Substitutions in a nanobody against a Flavobacterium magnum protein

The target is the DUF7660 domain-containing protein from Flavobacterium magnum.

Target sequence: MDTRIEATKNIRTRQDFIVFLNELLLEYRANGPEWENNNLENFLSALADCAEGIDGFYANTQPQMNAEEASWKIFADILMSARIYE

Starting nanobody, numbered sequentially along its chain: QVQLQESGGGLVQAGGSLRLSCAASERSRNILVIGWFRQAPGREREFLAQITKILGTTYYAESVKDRTTISRDNAKNTVYLEMNNLNADDTGIYFCAALALVEGDPTQEFTYWGQGTQVTVSS

Predicted complex (target, then binder):
């Protein structure tokens, strides 16, 4: 099983986020053509849309999460979602 | 400090399969990748497969990708290697290894190694 919920659940610190970003780069190198948003313009557009909608995502999947409190986990969740948004 | 322990080696008949486990005693949050390698007598260590810790992204050596699967169980801190259709050339010591990110060091090398588990393929 590989979902956004499980993948990022333990991301809390700056170091966790650094590891996450390096993994995202490796994922892009391995599977980038399969990302829905695999160019800079589409990815940036998706990031904005995901950030706007993340409260709804949390309400359905992780209701304890507060989208108004910035955290390394929320940044990671938005980045994860932007790969496949729409 | 990461401690890695391989298990699941032993004697396997040609045409058979292996499933190896790598249990990690992880105390660092900077581990990026767990990989599997093997070494036959008199040969250099050979990369087989790797999987990333958070996203589970896999990468396989071309020579074995058609019969090899790497997977993980993060709840158990364990990474698995399955390989099918074994032959005598698959005999060797199989190692799991971890690549850790080091602040200020762009070199990404596997720096933590298990002791290895012997796999012997009989004809």
């Amino acid at each position: 099983m590989d979902t956004r919920i499980e993948a990022t659940k333990n991301i809390r610190t700056r170091q966790d986020f650094i590891v996450f970003l390096n993994e995202l780069l490796l994922e892009y190198r391995a599977n980038g053509p399969e990302w829905e948003n695999n160019n800079l313009e589409n990815f940036l557009s998706a990031l904005a849309d995901c950030a706007e909608g993340i409260d709804g995502f949390y309400a359905n999947t992780q209701p304890q999460m507060n989208a108004e409190e910035a955290s390394w986990k929320i940044f990671a969740d938005i980045l994860m979602s932007a790969r496949i948004y729409e | 400090q990461v401690q890695l322990q391989e298990s699941g080696g032993g004697l396997v008949q040609a045409g058979g399969s292996l499933r190896l486990s790598c249990a990690a005693s992880e105390r660092s949050r900077n581990i990026l990748v767990i990989g599997w390698f093997r070494q036959a007598p008199g040969r250099e260590r050979e990369f087989l497969a790797q999987i990333t810790k958070i996203l589970g992204t896999t990468y396989y050596a071309e020579s074995v990708k058609d019969r090899t699967t790497i997977s993980r169980d993060n709840a158990k801190n364990t990474v698995y290697l399955e390989m099918n259709n074994l032959n005598a050339d698959d005999t060797g010591i199989y190692f799991c290894a971890a690549l850790a990110l080091v602040e200020g060091d762009p070199t990404q090398e596997f720096t933590y190694w298990g002791q290895g588990t012997q796999v012997t393929v009989s004809s």

All structures and binding outcomes here are computed predictions, not measurements.

Do Thr52→Val, Leu55→Thr and Leu101→Met hurt the nanobody's binding? In the starting design, Thr52 hydrogen-bonds to target Glu23, its CDR2 neighbor Leu55 rests against target Phe20, Glu23, Leu24 and Met80, and CDR3's Leu101 meets target Val19 and Asn22. Yes, predicted binding falls sharply, so the start remains the template, meaning the best design so far. No reliable pose emerges. Valine lacks the bonding hydroxyl and threonine is less hydrophobic than leucine, so either CDR2 change could be responsible.

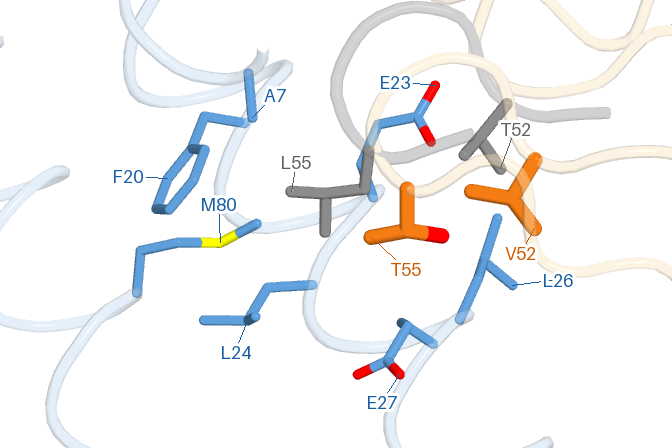
Leu55→Thr and Thr52→Val near target Phe20, Glu23 and Met80, with old side chains gray, new ones orange and target residues blue. Each close-up shows one of several predicted models, with close polar atoms joined by dashes; some don't hold up in repeat predictions, and the text doesn't count them.

Do Arg29→His and Leu101→Thr disrupt association with the target? Arg29, in CDR1, forms a salt bridge with target Asp16 and a hydrogen bond to the target's Asn10 backbone, despite the like-charged Arg12 nearby. Leu101 covers target Val19 and Asn22. Yes, predicted association weakens, and the pose is uncertain. Losing the salt bridge may contribute, but neither substitution is tested alone.

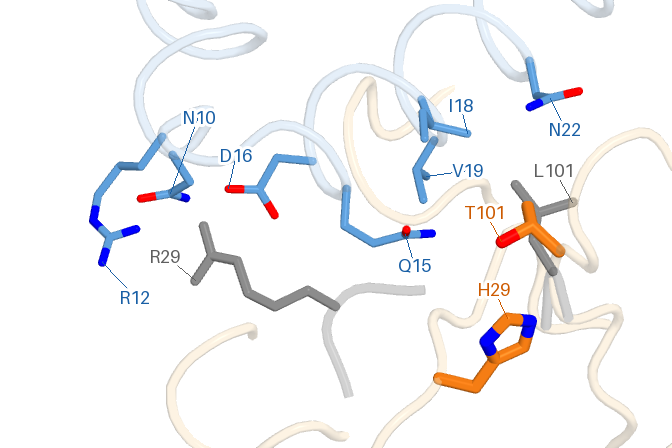
Leu101→Thr and Arg29→His with target Asn10, Asp16, Val19 and Asn22.

Are Asn30→Arg in CDR1 and Gly56→Tyr in CDR2 a gain-of-affinity pair? Asn30 only grazes target Gln15 and Val19, as Gly56 does target Glu23. No, they reduce predicted affinity. The variant cannot be placed with confidence; perhaps the larger side chains crowd the interface, or CDR2 needs glycine's flexibility.

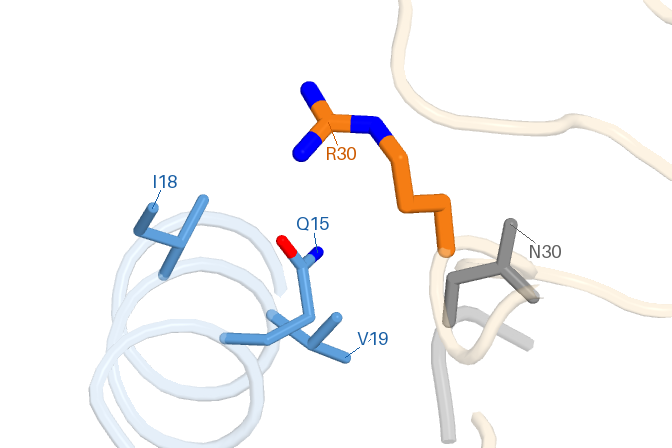
Asn30→Arg beside target Gln15, Ile18 and Val19.

Do Thr52→His, Leu55→Arg and Gln108→Arg hurt binding? Thr52 bonds to target Glu23, Leu55 occupies the target's hydrophobic patch of Phe20, Leu24 and Met80, and CDR3's Gln108 brushes target Asn22. Yes, computed binding suffers badly, leaving no dependable pose. Burying a charged arginine against that patch would probably be costly, and histidine may not reproduce threonine's hydrogen bond.

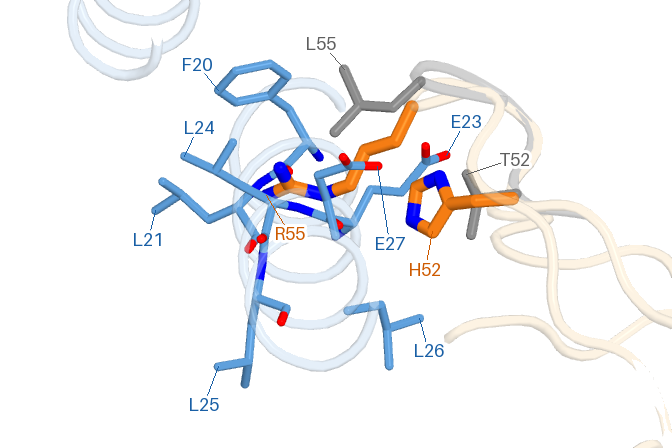
Leu55→Arg and Thr52→His laid onto the template's pose, near target Phe20, Glu23 and Leu24.

Do Arg29→Thr, Leu32→Lys and Lys53→Ser disrupt association? Arg29 pairs with target Asp16, CDR1's Leu32 lies across target Asn22, Glu23 and Leu26, and CDR2's Lys53 bonds to target Glu23 through its backbone. Yes, association is predicted to weaken. Ser53 keeps the backbone bond, but Thr29 merely skims the target, and Lys32 touches target Asn22 and Leu26 while losing Glu23. The missing salt bridge and a charge beside a hydrophobic leucine are both plausible costs.

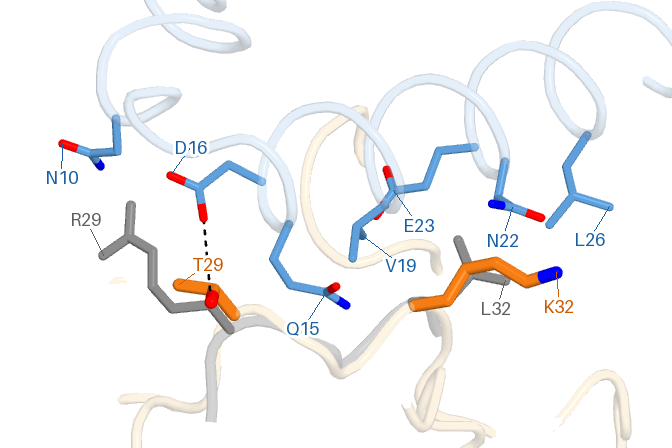
Leu32→Lys and Arg29→Thr with target Asp16, Asn22, Glu23 and Leu26.

Do Thr57→His and Leu101→Ser bring a gain in affinity? Thr57, in CDR2, hydrogen-bonds to target Glu27, while Leu101 leans on target Val19 and Asn22. No, predicted affinity drops steeply, and no clear binding mode remains. Histidine may be poorly shaped to replace threonine's hydroxyl, and serine offers little nonpolar surface, though their effects cannot be separated.

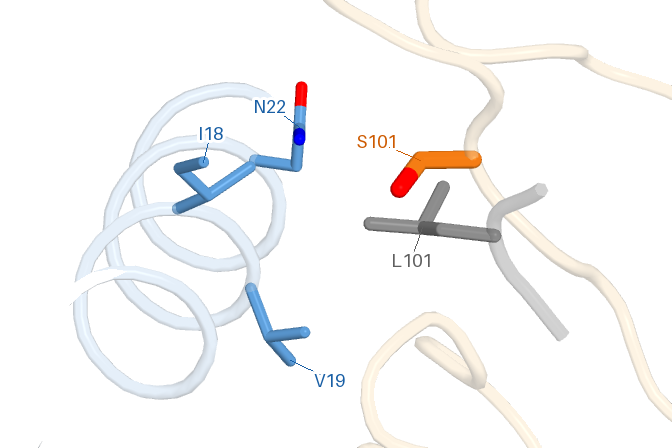
Leu101→Ser beside target Ile18, Val19 and Asn22.

Does Ile54→Lys hurt binding? This CDR2 isoleucine sits against target Val19, Phe20 and Glu23, and its backbone bonds to that glutamate. No, it helps predicted binding, and the variant becomes the template. Lys54 keeps those contacts and reaches Ile11 in a target loop. Elsewhere, nanobody Asn30 now touches and hydrogen-bonds to target Gln15, and nanobody Thr52 meets target Leu26. Lysine's long hydrocarbon stem probably preserves packing while its charge suits an acidic neighborhood, although no salt bridge appears.

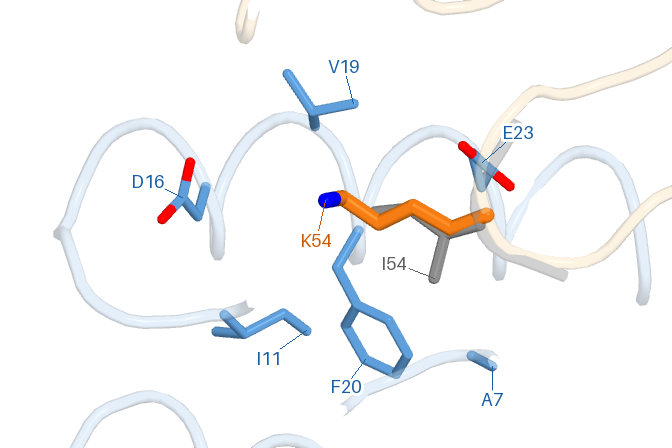
Ile54→Lys among target Ile11, Asp16, Val19, Phe20 and Glu23.

Do Val33→Ala, Gly56→Leu and Thr57→Asn disrupt association? CDR1's Val33 lightly touches target Leu26, Gly56 skirts target Glu23, and Thr57 bonds to target Glu27. Yes, modelled association is severely disrupted, with no trustworthy pose. This variant again enlarges position 56 and replaces Thr57, suggesting that this end of CDR2 tolerates little change.

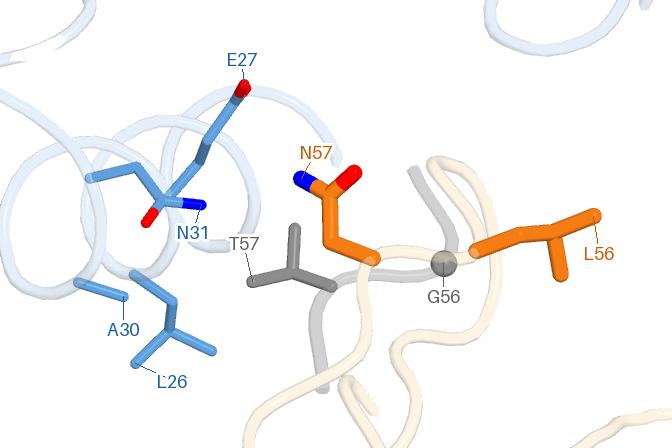
Thr57→Asn and Gly56→Leu near target Leu26, Glu27, Ala30 and Asn31.

Are Lys53→Ile and Leu55→Ile a gain-of-affinity pair? Lys53 makes only its backbone bond to target Glu23. Leu55 makes one too, and contacts target Ala7, Phe20, Glu23, Leu24, Glu27 and Met80. Yes, predicted affinity improves, and both enter the template. The backbone bonds persist, Ile55 keeps every target partner except Ala7, and the nanobody's framework Asn74 gains a hydrogen bond to target Glu6. The beta-branched isoleucines may steady the loop while keeping the patch covered, but neither can be credited alone.

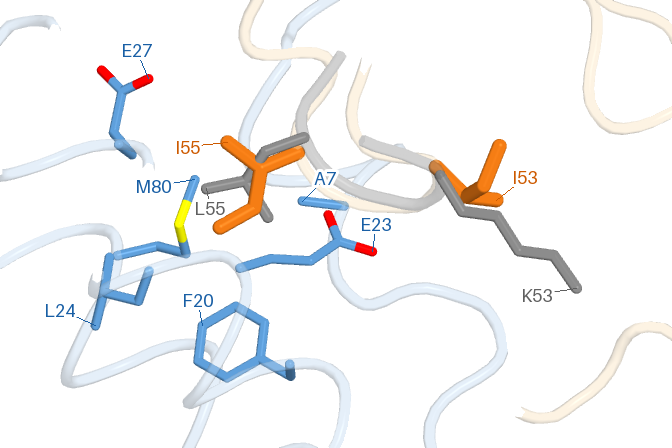
Leu55→Ile and Lys53→Ile with target Phe20, Glu23, Leu24 and Met80.

Do Leu32→Asp and Thr52→Val hurt binding? Leu32 spans target Asn22, Glu23 and Leu26, while Thr52 bonds to that glutamate and touches that leucine. Yes, they greatly hurt predicted binding, and the nanobody's placement becomes doubtful. Aspartate could repel target Glu23 just as valine deprives it of a hydrogen bond.

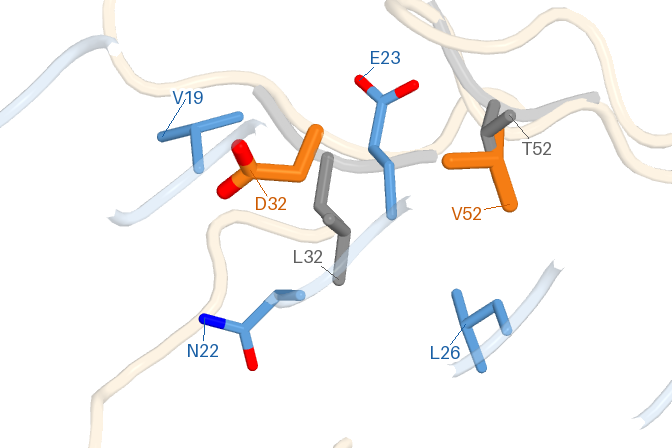
Leu32→Asp and Thr52→Val laid onto the template's pose, beside target Asn22, Glu23 and Leu26.

Does Ile55→Asn disrupt association? Ile55 nestles among target Phe20, Glu23, Leu24, Glu27 and Met80. Yes, computed association is strongly disrupted, and no convincing pose is found. Here position 55 alone is responsible. Asparagine is not much smaller than isoleucine but is polar, so the patch most likely needs a hydrophobic partner.

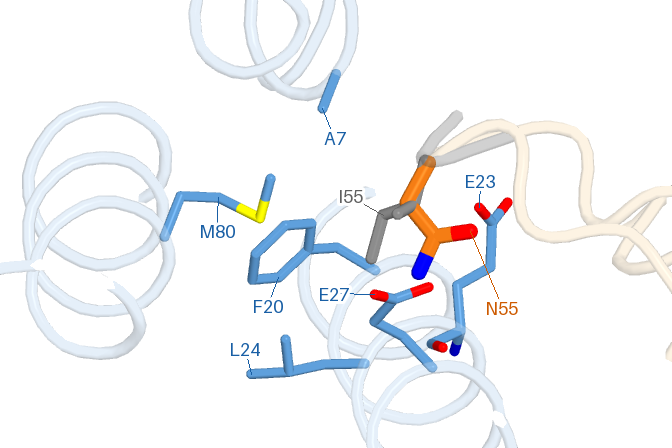
Ile55→Asn laid onto the template's pose, among target Phe20, Leu24 and Met80.

Do Asn30→Gly, Ile53→Val and Ile55→Ala raise affinity? Asn30 bonds to target Gln15, Ile53's backbone bonds to target Glu23, and Ile55 covers the hydrophobic patch. No, expected affinity is much lower, and the pose is unresolved. Alanine is the likeliest cause: although nonpolar, it is probably too short to cover the patch.

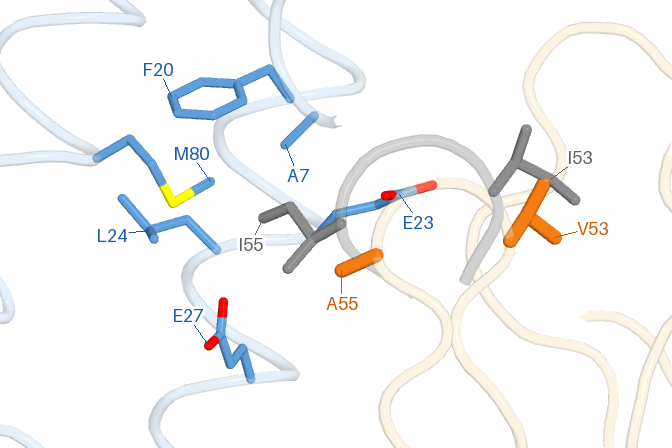
Ile55→Ala and Ile53→Val near target Phe20, Glu23, Leu24 and Met80.

Do Asn30→Gly, Leu32→Met and Leu101→Pro hurt binding? Asn30 engages target Gln15; Leu32 touches target Asn22, Glu23 and Leu26; and Leu101 meets target Val19 and Asn22. No, predicted binding is essentially unchanged, and the template stays as it is. Gly30 and Pro101 make no lasting contact, while Met32 trades target Leu26 for Val19. Either the lost contacts matter little or methionine compensates for them.

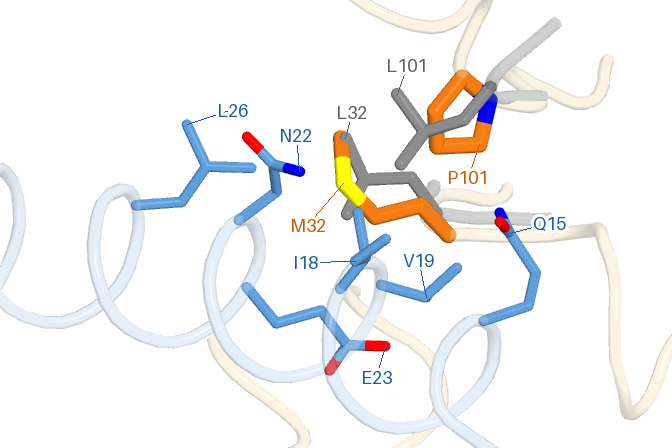
Leu32→Met and Leu101→Pro with target Val19, Asn22, Glu23 and Leu26.

Do Lys54→Ile and Leu101→Gln disrupt association? Lys54 now stretches along target Ala7, Ile11, Val19, Phe20 and Glu23, and Leu101 still rests on target Val19 and Asn22. Yes, modelled association weakens. Ile54 keeps its backbone bond but loses packing against target Ala7 and Glu23, and Gln101 retains only target Asn22. Nanobody Thr52 also loses its hydrogen bond to target Glu23. This fits the earlier preference for lysine, though glutamine may share the blame. Since isoleucine also reaches target Ile11 here, that contact alone is unlikely to explain lysine's advantage.

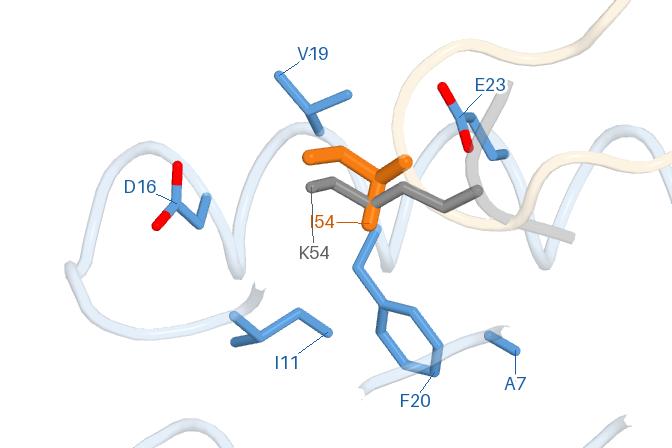
Lys54→Ile among target Ala7, Ile11, Val19, Phe20 and Glu23.

Are Leu32→Val, Val33→Gly and Pro106→Gly a gain-of-affinity combination? Leu32 contacts target Asn22, Glu23 and Leu26, Val33 hardly reaches that leucine, and CDR3's Pro106 has no consistent target partner. Yes, predicted affinity improves, and all three join the template. Val32 touches only target Glu23, Gly33 makes no stable contact, and Gly106 grazes target Asn22. Nanobody Arg29 gains a backbone hydrogen bond to target Gln15, against which nanobody Asn30 no longer packs. These contacts do not readily explain the gain; the glycines may let the loops settle differently.

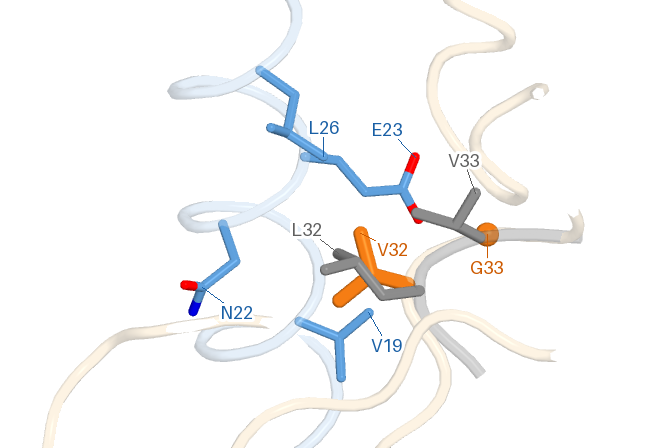
Leu32→Val and Val33→Gly beside target Val19, Asn22, Glu23 and Leu26.

Does Thr52→Tyr hurt binding? Thr52 hydrogen-bonds to target Glu23 and fits against it and target Leu26. Yes, predicted binding is far weaker, so threonine stays. No reliable pose is available, but tyrosine's ring probably crowds the target helix and carries its hydroxyl too far out to make the same bond.

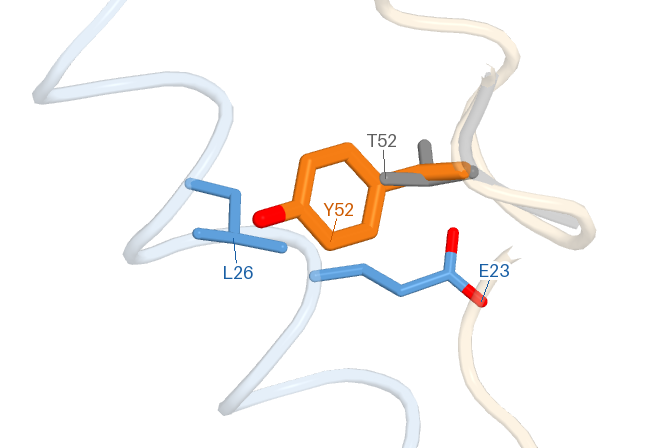
Thr52→Tyr laid onto the template's pose, next to target Glu23 and Leu26.

The best design overall carries Leu32→Val, Val33→Gly, Lys53→Ile, Ile54→Lys, Leu55→Ile and Pro106→Gly. It is predicted to bind far better than the start, with a confidently modelled interface.

Final sequence: QVQLQESGGGLVQAGGSLRLSCAASERSRNIVGIGWFRQAPGREREFLAQITIKIGTTYYAESVKDRTTISRDNAKNTVYLEMNNLNADDTGIYFCAALALVEGDGTQEFTYWGQGTQVTVSS

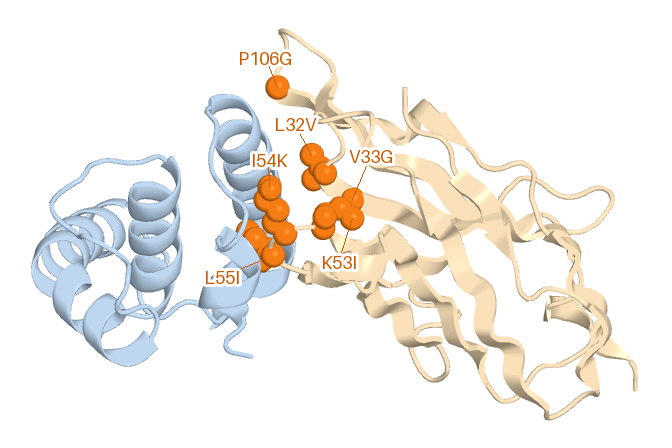
The whole final complex, with the target pale blue, the nanobody pale orange and side chains that differ from the start as orange spheres.

What does this target want from a binder? The predictions favor an interface carried by CDR2 and centered on the target helix around Glu23. Nanobody Thr52 offers that glutamate a compact hydrogen-bonding side chain, and the backbones of residues 54 and 55 bond to it too. Position 54 does better with long, positively charged lysine than with isoleucine. Position 55 favors a sizeable aliphatic side chain, isoleucine or leucine, against target Phe20, Leu24 and Met80. Nanobody Gly56 and Thr57, the latter bonded to target Glu27, seem worth keeping, though neither is tested alone.

Around this core, nanobody Arg29, Asn74 and Gln108 hydrogen-bond to target Gln15, Glu6 and Asn22, respectively. Position 32 accepts several nonpolar residues, and Leu101 is a reasonable default whose contacts can be lost in at least one combination. The predictions argue most clearly against a polar residue at nanobody position 55 or a bulky one at 52. On the weaker evidence of combined substitutions, they also discourage a tiny side chain at 55, loss of the hydroxyl at 52, replacement of Arg29, and either charge at 32.